# Fitting a nanobody to a GntR-type helical surface

The surface covered by this nanobody was mostly helical, a mix of small, hydrophobic and charged side chains bordered by loops. It belongs to an HTH gntR-type domain-containing protein. All structures and binding effects here came from computation, not experiment.

Target sequence: MAADTGDSPIDPNKIAYVYMQVADHIAARIASGDLQPGARLAGERDLGTEYGVAYLTARRAVRELRERGLVVTLPAKGTFGAYPETTDDGQEP

Starting nanobody: QVQLVESGGGLVQPGRSLRLSCAASGYPLRYLDMAWYRQAPGKQRELVASITYRGSTDYADSVKGRFTISRDNGKNTVYLQMNSLKPEDTAVYYCNVNYLDYWGQGTQVTVSS

Structure prediction before any mutation:
Amino acid sequence: MAADTGDSPIDPNKIAYVYMQVADHIAARIASGDLQPGARLAGERDLGTEYGVAYLTARRAVRELRERGLVVTLPAKGTFGAYPETTDDGQEP
Amino acid sequence: QVQLVESGGGLVQPGRSLRLSCAASGYPLRYLDMAWYRQAPGKQRELVASITYRGSTDYADSVKGRFTISRDNGKNTVYLQMNSLKPEDTAVYYCNVNYLDYWGQGTQVTVSS
């Protein structure tokens, strides 16, 4: 039994990869407003502790969030909730 | 904070079609994986269809070939097209984001002769 995962939303017995479960949970926090645009996301080591996962798993989850456009990482400053892009018919590249 | 409102349900005869809408506000859906669920009286809520933020879809076996999930990110809305409706499709339908711990009112679909 995985006794140390009591309050963690992560279930290593689910089919979905653990890093994706972490990413999905953080995505829900962003959508619900628990992490607002411009707010700092905890560092990858702290996220690992929070979710009960290895550092590299947390790092992979944060990378997934960046690829989705949900967070942005600013070197030497940290990772922050991204500001959602606006839709505008006149803003094509 | 995202708010999700389901609509488009109704009473229809078997074999007919309905299109459900899930209108989102407070956060853009284009960043989110979305799903439709349903709950019949006395039963547990079950996953019906899902769509990823990139547009990949998956369906419960009981609805495959009859239901189509889609998204319109410009309208911040997710849809469920339900064709060839059967009495066993009768339920309250909900849309949601994975791990979001609150649910909207849902929209009632009743399929009866």

Residues are numbered sequentially along each chain, not by an antibody scheme. Each round made replacements in the binder's best version so far, the parent.

## Round 1: Y31Q, Y53F, N98E

With Y31Q, Y53F and N98E, the binder was predicted to grip far more loosely than the parent. Its Tyr31 had lain against target Gly69, Leu70 and Pro84, Tyr53 against Arg68, and Asn98 near Asp24. The variant had no reliable pose, so its contacts were unknown, but a new negative charge near Asp24 may have hurt.

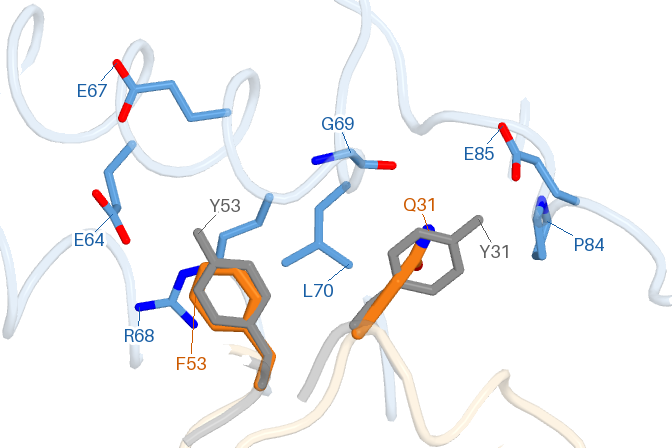
Y31Q and Y53F overlaid on the parent's pose near target Arg68, Leu70 and Pro84, with old side chains gray, new ones orange and target residues blue. Each close-up shows one of several predicted models, with close polar atoms joined by dashes; the description keeps to bonds found in a majority of the models.

## Round 2: Y31R, Y53F, Y99T

Y31R, Y53F and Y99T made the binder far inferior in predicted binding, with no dependable pose. Binder Tyr99 in CDR3 had rested on target Pro9, Gln21, Asp24 and His25, a spread that threonine could hardly cover. Arg31 might also have been repelled by target Arg68.

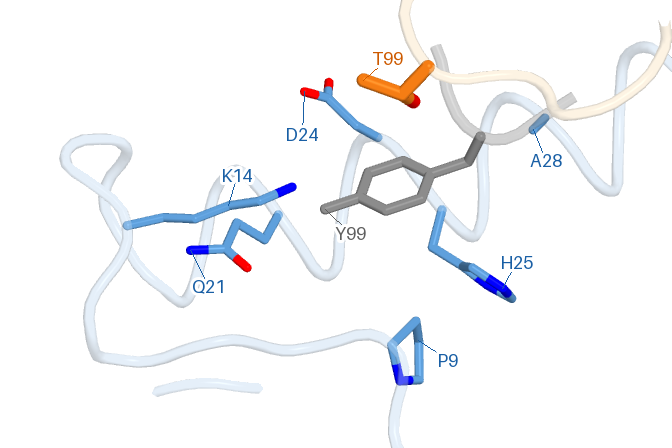
Y99T overlaid on the parent's pose near target Pro9, Gln21, Asp24 and His25.

## Round 3: Y31L, Y99V, L100Q

For Y31L, Y99V and L100Q, expected binding was weaker than the parent's, and placement was uncertain. Binder Leu100 had only grazed target Ala28 and Ser32, so losing the broad rings at 31 and 99 seemed the likelier cause. The starting design remained the parent.

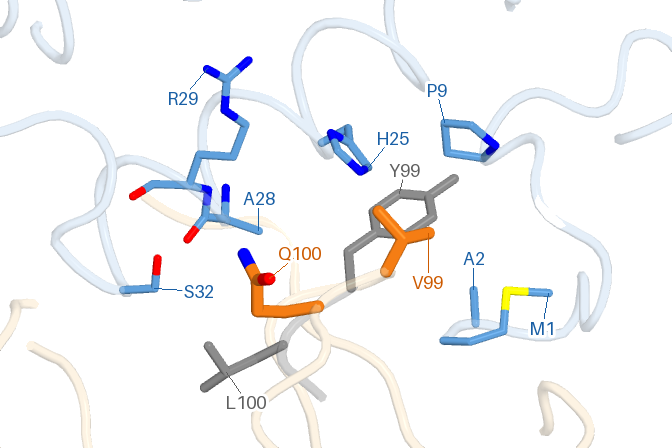
Y99V and L100Q near target Pro9, His25, Ala28 and Ser32.

## Round 4: D33N, Y53F

D33N and Y53F left the nanobody a stronger binder in the model. Its Asp33 in CDR1 had sat close to target Asp24, like charge against like. Neutral Asn33 instead packed against that carboxylate and hydrogen-bonded to it, while Phe53 in CDR2 kept the contact with Arg68.

Binder Arg54 also gained a salt bridge to target Glu67, and Tyr99 a hydrogen bond to Gln21. Relieving the repulsion was a plausible explanation, though neither replacement was tested alone. Both were carried forward.

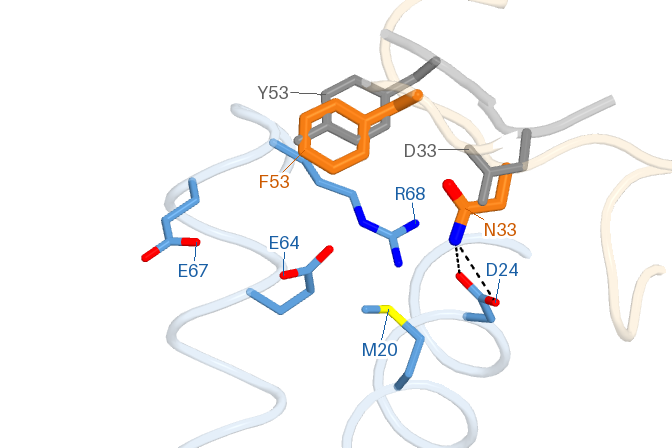
D33N and Y53F near target Asp24 and Arg68.

## Round 5: N98E, L100N

Predicted binding improved with N98E and L100N. Binder Asn98 had by now been hydrogen-bonding to target Asp24. Glu98 exchanged that bond for a salt bridge with Lys14, though it stayed near Asp24's negative charge. Asn100, like the leucine, only brushed Ala28 and Ser32.

The pose shifted, bringing binder Leu32 onto target Ala27 and breaking the previous round's Arg54 salt bridge and Tyr99 hydrogen bond. Glu98 had been part of a losing combination in round 1, so perhaps it needed Asp33 neutralized first. This variant became the parent.

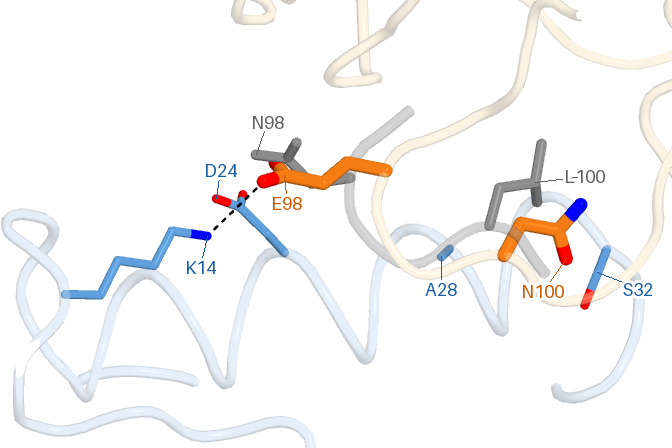
N98E and L100N near target Lys14, Asp24, Ala28 and Ser32.

## Round 6: R30A, Y31Q, D101N

Once R30A, Y31Q and D101N were made, the modelled grip was tighter than the parent's. Ala30 gave up the arginine's hydrogen bond to the backbone of target Glu85. Gln31 lost the tyrosine's contact with Gly69 but stayed against Arg68 and Leu70, adding a backbone hydrogen bond with Arg68. Position 101 had no lasting contact either way.

The pose moved again, and binder Tyr27 left target Leu70. The new bond may have outweighed these losses, but the credit could not be divided. All three replacements were kept.

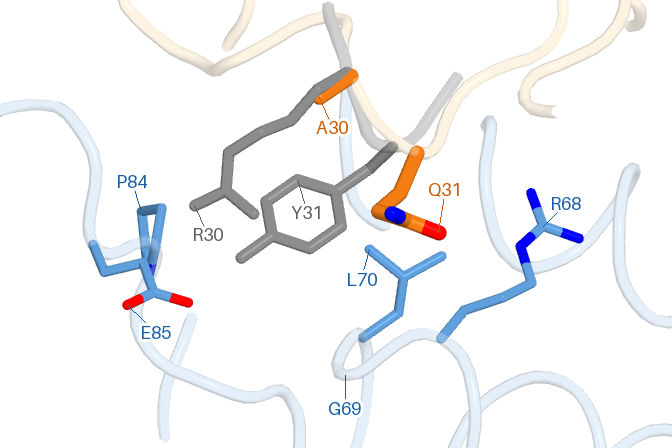
Y31Q and R30A near target Arg68, Leu70 and Glu85.

## Round 7: N33M, Y99W, N100H

N33M, Y99W and N100H made the binder far inferior to the parent in predicted binding, with no trustworthy pose. Methionine could not reproduce Asn33's side-chain hydrogen bonding to target Asp24. Tryptophan was bulkier than Tyr99 and lacked its hydroxyl, where the tyrosine had been hydrogen-bonding to target Lys14. Either change could have mattered.

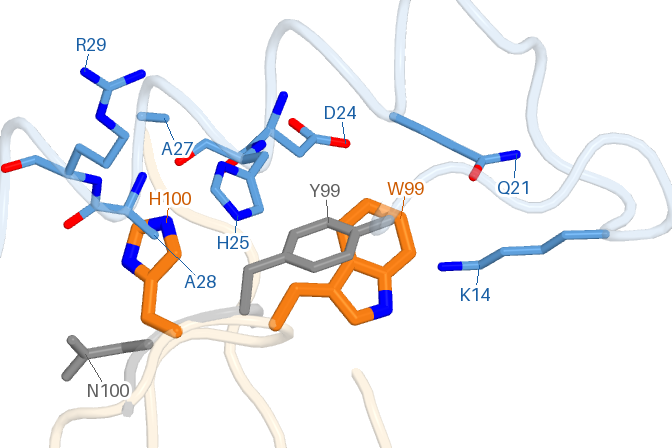
Y99W and N100H overlaid on the parent's pose near target Lys14, Asp24, His25 and Ala28.

## Round 8: G26T, L29I

For G26T and L29I, expected binding was about on par with the parent's. Neither CDR1 position touched the target consistently, before or after, which probably explained the tolerance. Binder Tyr102 gained a hydrogen bond to target Asp34 without an evident benefit, and the parent was retained.

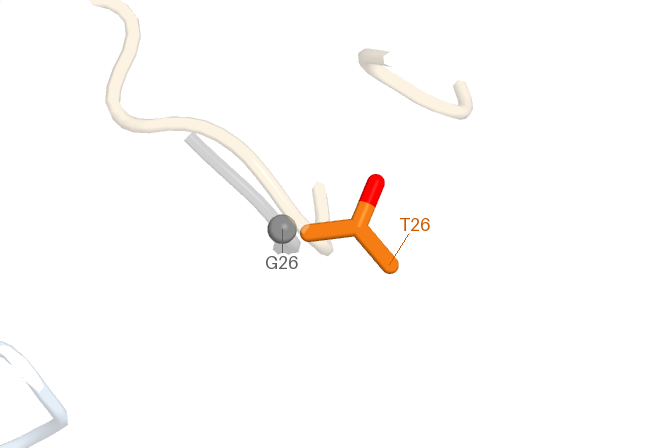
G26T, with no target residue close enough to be drawn.

## Round 9: Y27N, Q31Y, N100Y

Y27N, Q31Y and N100Y left a much weaker binder by prediction, and one that could not be placed reliably. Binder Tyr27 had covered target Ile30, Ala31 and Pro84, a nonpolar patch ill suited to small, polar asparagine. The variant also gave up Gln31 and added bulk at 100, so the cause remained uncertain.

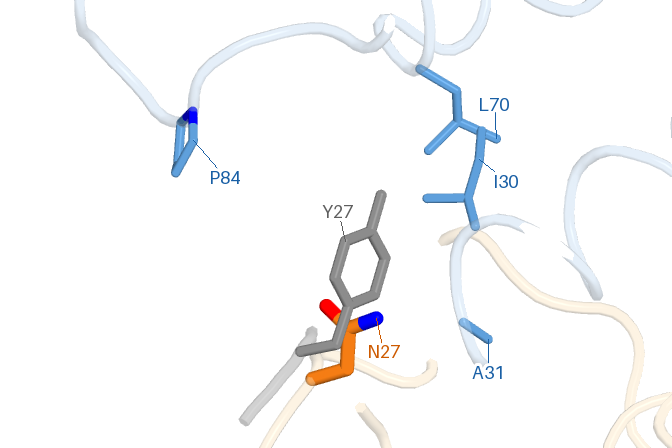
Y27N near target Ile30, Ala31, Leu70 and Pro84.

## Round 10: Y27T, L32V

Computed binding worsened sharply with Y27T and L32V, and no convincing pose emerged. Binder Leu32 had lain on target Ala27 and Ala31, next to the patch under Tyr27. Alanines offer little reach of their own, so shortening both binder side chains probably left gaps.

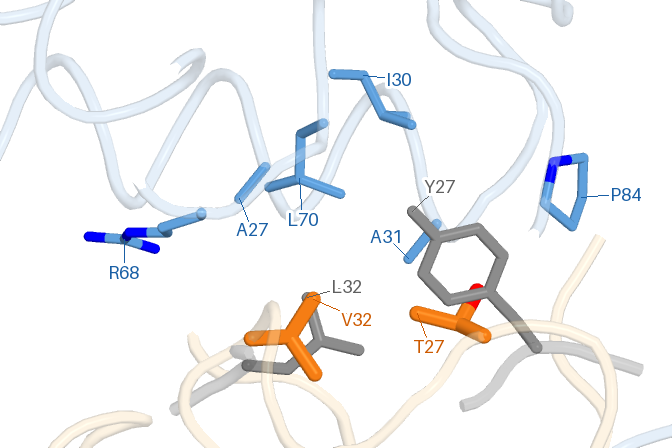
Y27T and L32V near target Ala27, Ile30, Ala31 and Pro84.

## Round 11: P28M, E98H

Once P28M and E98H were made, the binder was expected to grip far more loosely, with its position unresolved. Its Pro28 had rested on target Pro84 and may have stiffened CDR1, which flexible methionine would not do. Histidine also lacked the negative charge that had paired Glu98 with target Lys14.

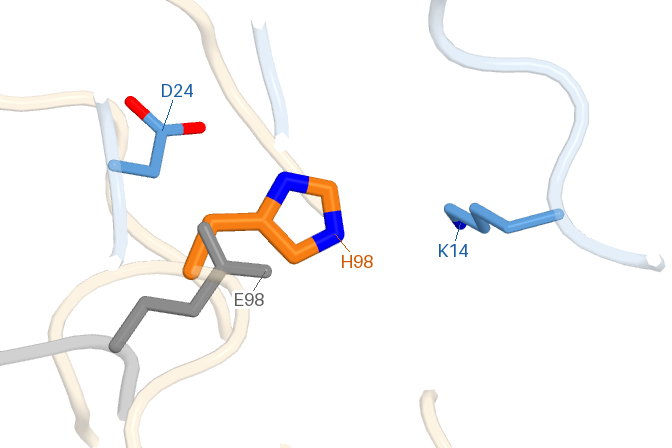
E98H near target Lys14 and Asp24.

## Round 12: F53D, E98Q, Y102W

In predicted binding, F53D, E98Q and Y102W put the binder far below the parent, without a settled pose. Its Phe53 had packed on target Met20 and Arg68, and aspartate replaced that ring with a charge near Glu64. Neutral Gln98 could not form the Lys14 salt bridge. Tyr102 had no persistent contact to lose.

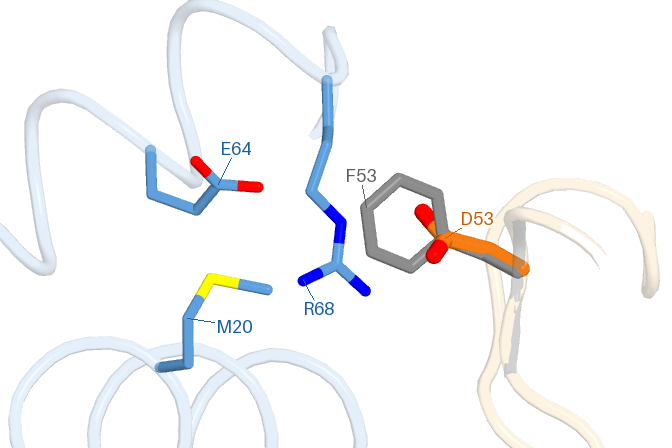
F53D overlaid on the parent's pose near target Met20, Glu64 and Arg68.

## Round 13: F53I, R54G, Y99N

For F53I, R54G and Y99N, expected binding was much weaker, and the pose was unclear. Binder Arg54 had only skimmed target Glu64. The larger losses were plausibly the flat rings, Phe53 against target Met20 and Arg68, and Tyr99 against Asp24 and His25.

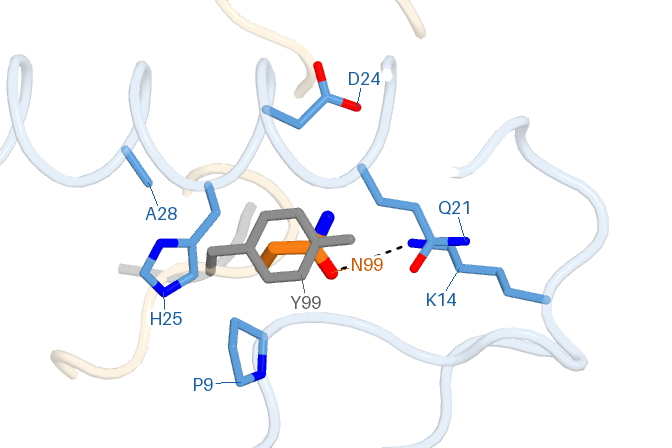
Y99N near target Lys14, Asp24 and His25.

## Round 14: Q31Y, N33D

Q31Y and N33D left the nanobody a far weaker binder in the model, with no credible pose. Both restored starting residues, replacing Gln31 against target Arg68 and Asn33 against Asp24. With binder Glu98 now nearby, Asp33 would have crowded a further negative charge around Asp24, a likely source of repulsion.

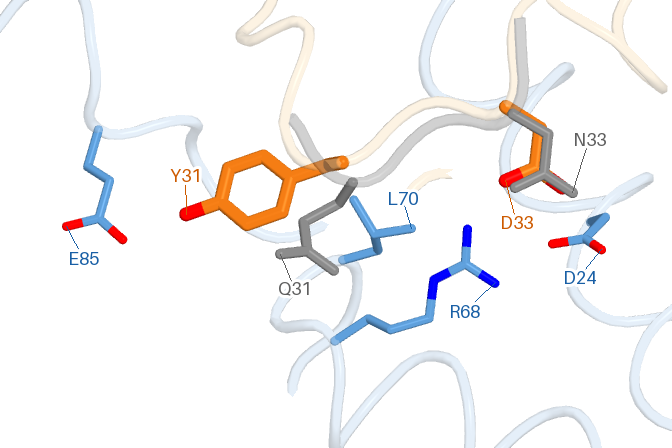
Q31Y and N33D overlaid on the parent's pose near target Asp24, Arg68 and Leu70.

## Round 15: P28A, Y102L

Predicted binding fell steeply with P28A and Y102L, and placement was again doubtful. Losing binder Pro28's contact with target Pro84, or its rigidity, would fit round 11. Tyr102 had no regular target contact, although a role in shaping CDR3 could not be excluded.

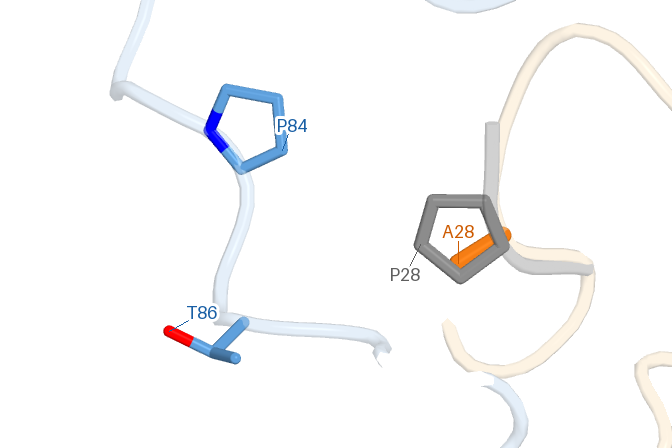
P28A near target Pro84 and Thr86.

## Round 16: Q31Y, F53Y, N100L

With Q31Y, F53Y and N100L, the modelled grip was looser than the parent's. Binder Tyr31 regained target Gly69, Pro84 and a hydrogen bond to the Glu85 backbone, but lost the backbone bond with Arg68. Tyr53 hydrogen-bonded to Glu64 but left Met20. Leu100 settled on Ser32, and Tyr27 returned to Leu70.

The added contacts did not explain the decline, though the lost ones may have mattered more. Because Tyr31 allowed a pose here, the other replacements in rounds 9 and 14 probably contributed to those larger drops. The parent was kept.

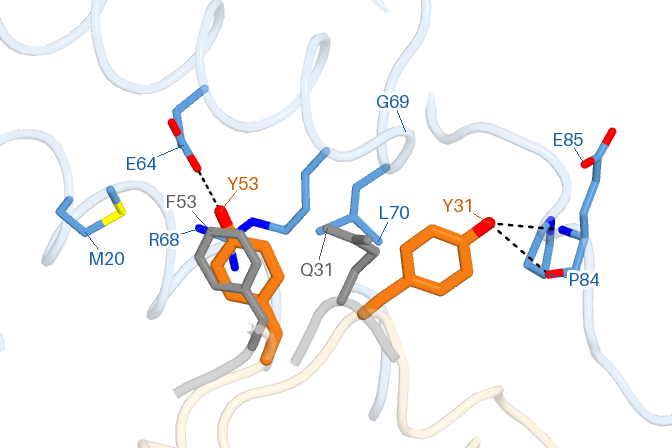
Q31Y and F53Y near target Met20, Glu64, Arg68 and Pro84.

## What this target wants from a binder

The best design came from round 6 and carried R30A, Y31Q, D33N, Y53F, N98E, L100N and D101N. It was predicted to bind far better than the start, with a confidently modelled interface.

Final nanobody: QVQLVESGGGLVQPGRSLRLSCAASGYPLAQLNMAWYRQAPGKQRELVASITFRGSTDYADSVKGRFTISRDNGKNTVYLQMNSLKPEDTAVYYCNVEYNNYWGQGTQVTVSS

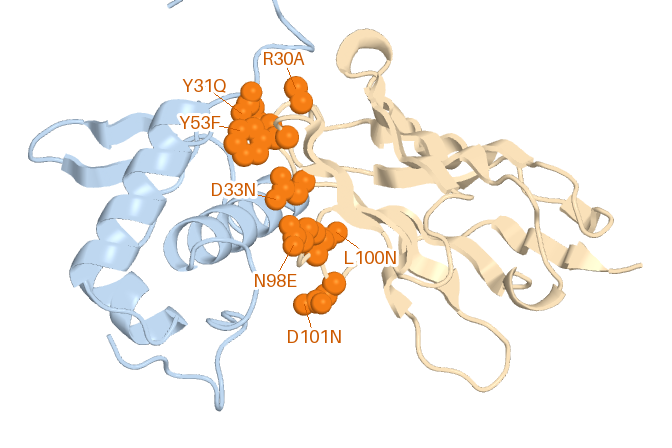
The whole final complex, with the target pale blue, the binder pale orange and side chains that differ from the start as orange spheres.

The predictions favored nonpolar cover over target Ala27, Ile30, Ala31 and Pro84, supplied by the binder's aromatic Tyr27, rigid Pro28 and Leu32. Binder Val97 sat on target Ala28, and framework Val2 formed a backbone hydrogen bond with Ala31. Around target Arg68, the preferred combination was polar Gln31 and a Phe53 ring that also reached Met20.

At the charged patch, the predictions favored neutral Asn33 donating a hydrogen bond to target Asp24, acidic Glu98 pairing with Lys14, and Tyr99 bonding to Lys14 while lying against Asp24 and His25.

Because replacements were always tested in groups, these preferences remain inferences. They argue against an acid at binder position 33, especially alongside Glu98, and against shrinking the side chains at 27 and 32, replacing Pro28, removing the rings at 53 and 99, or giving up the charge that meets target Lys14.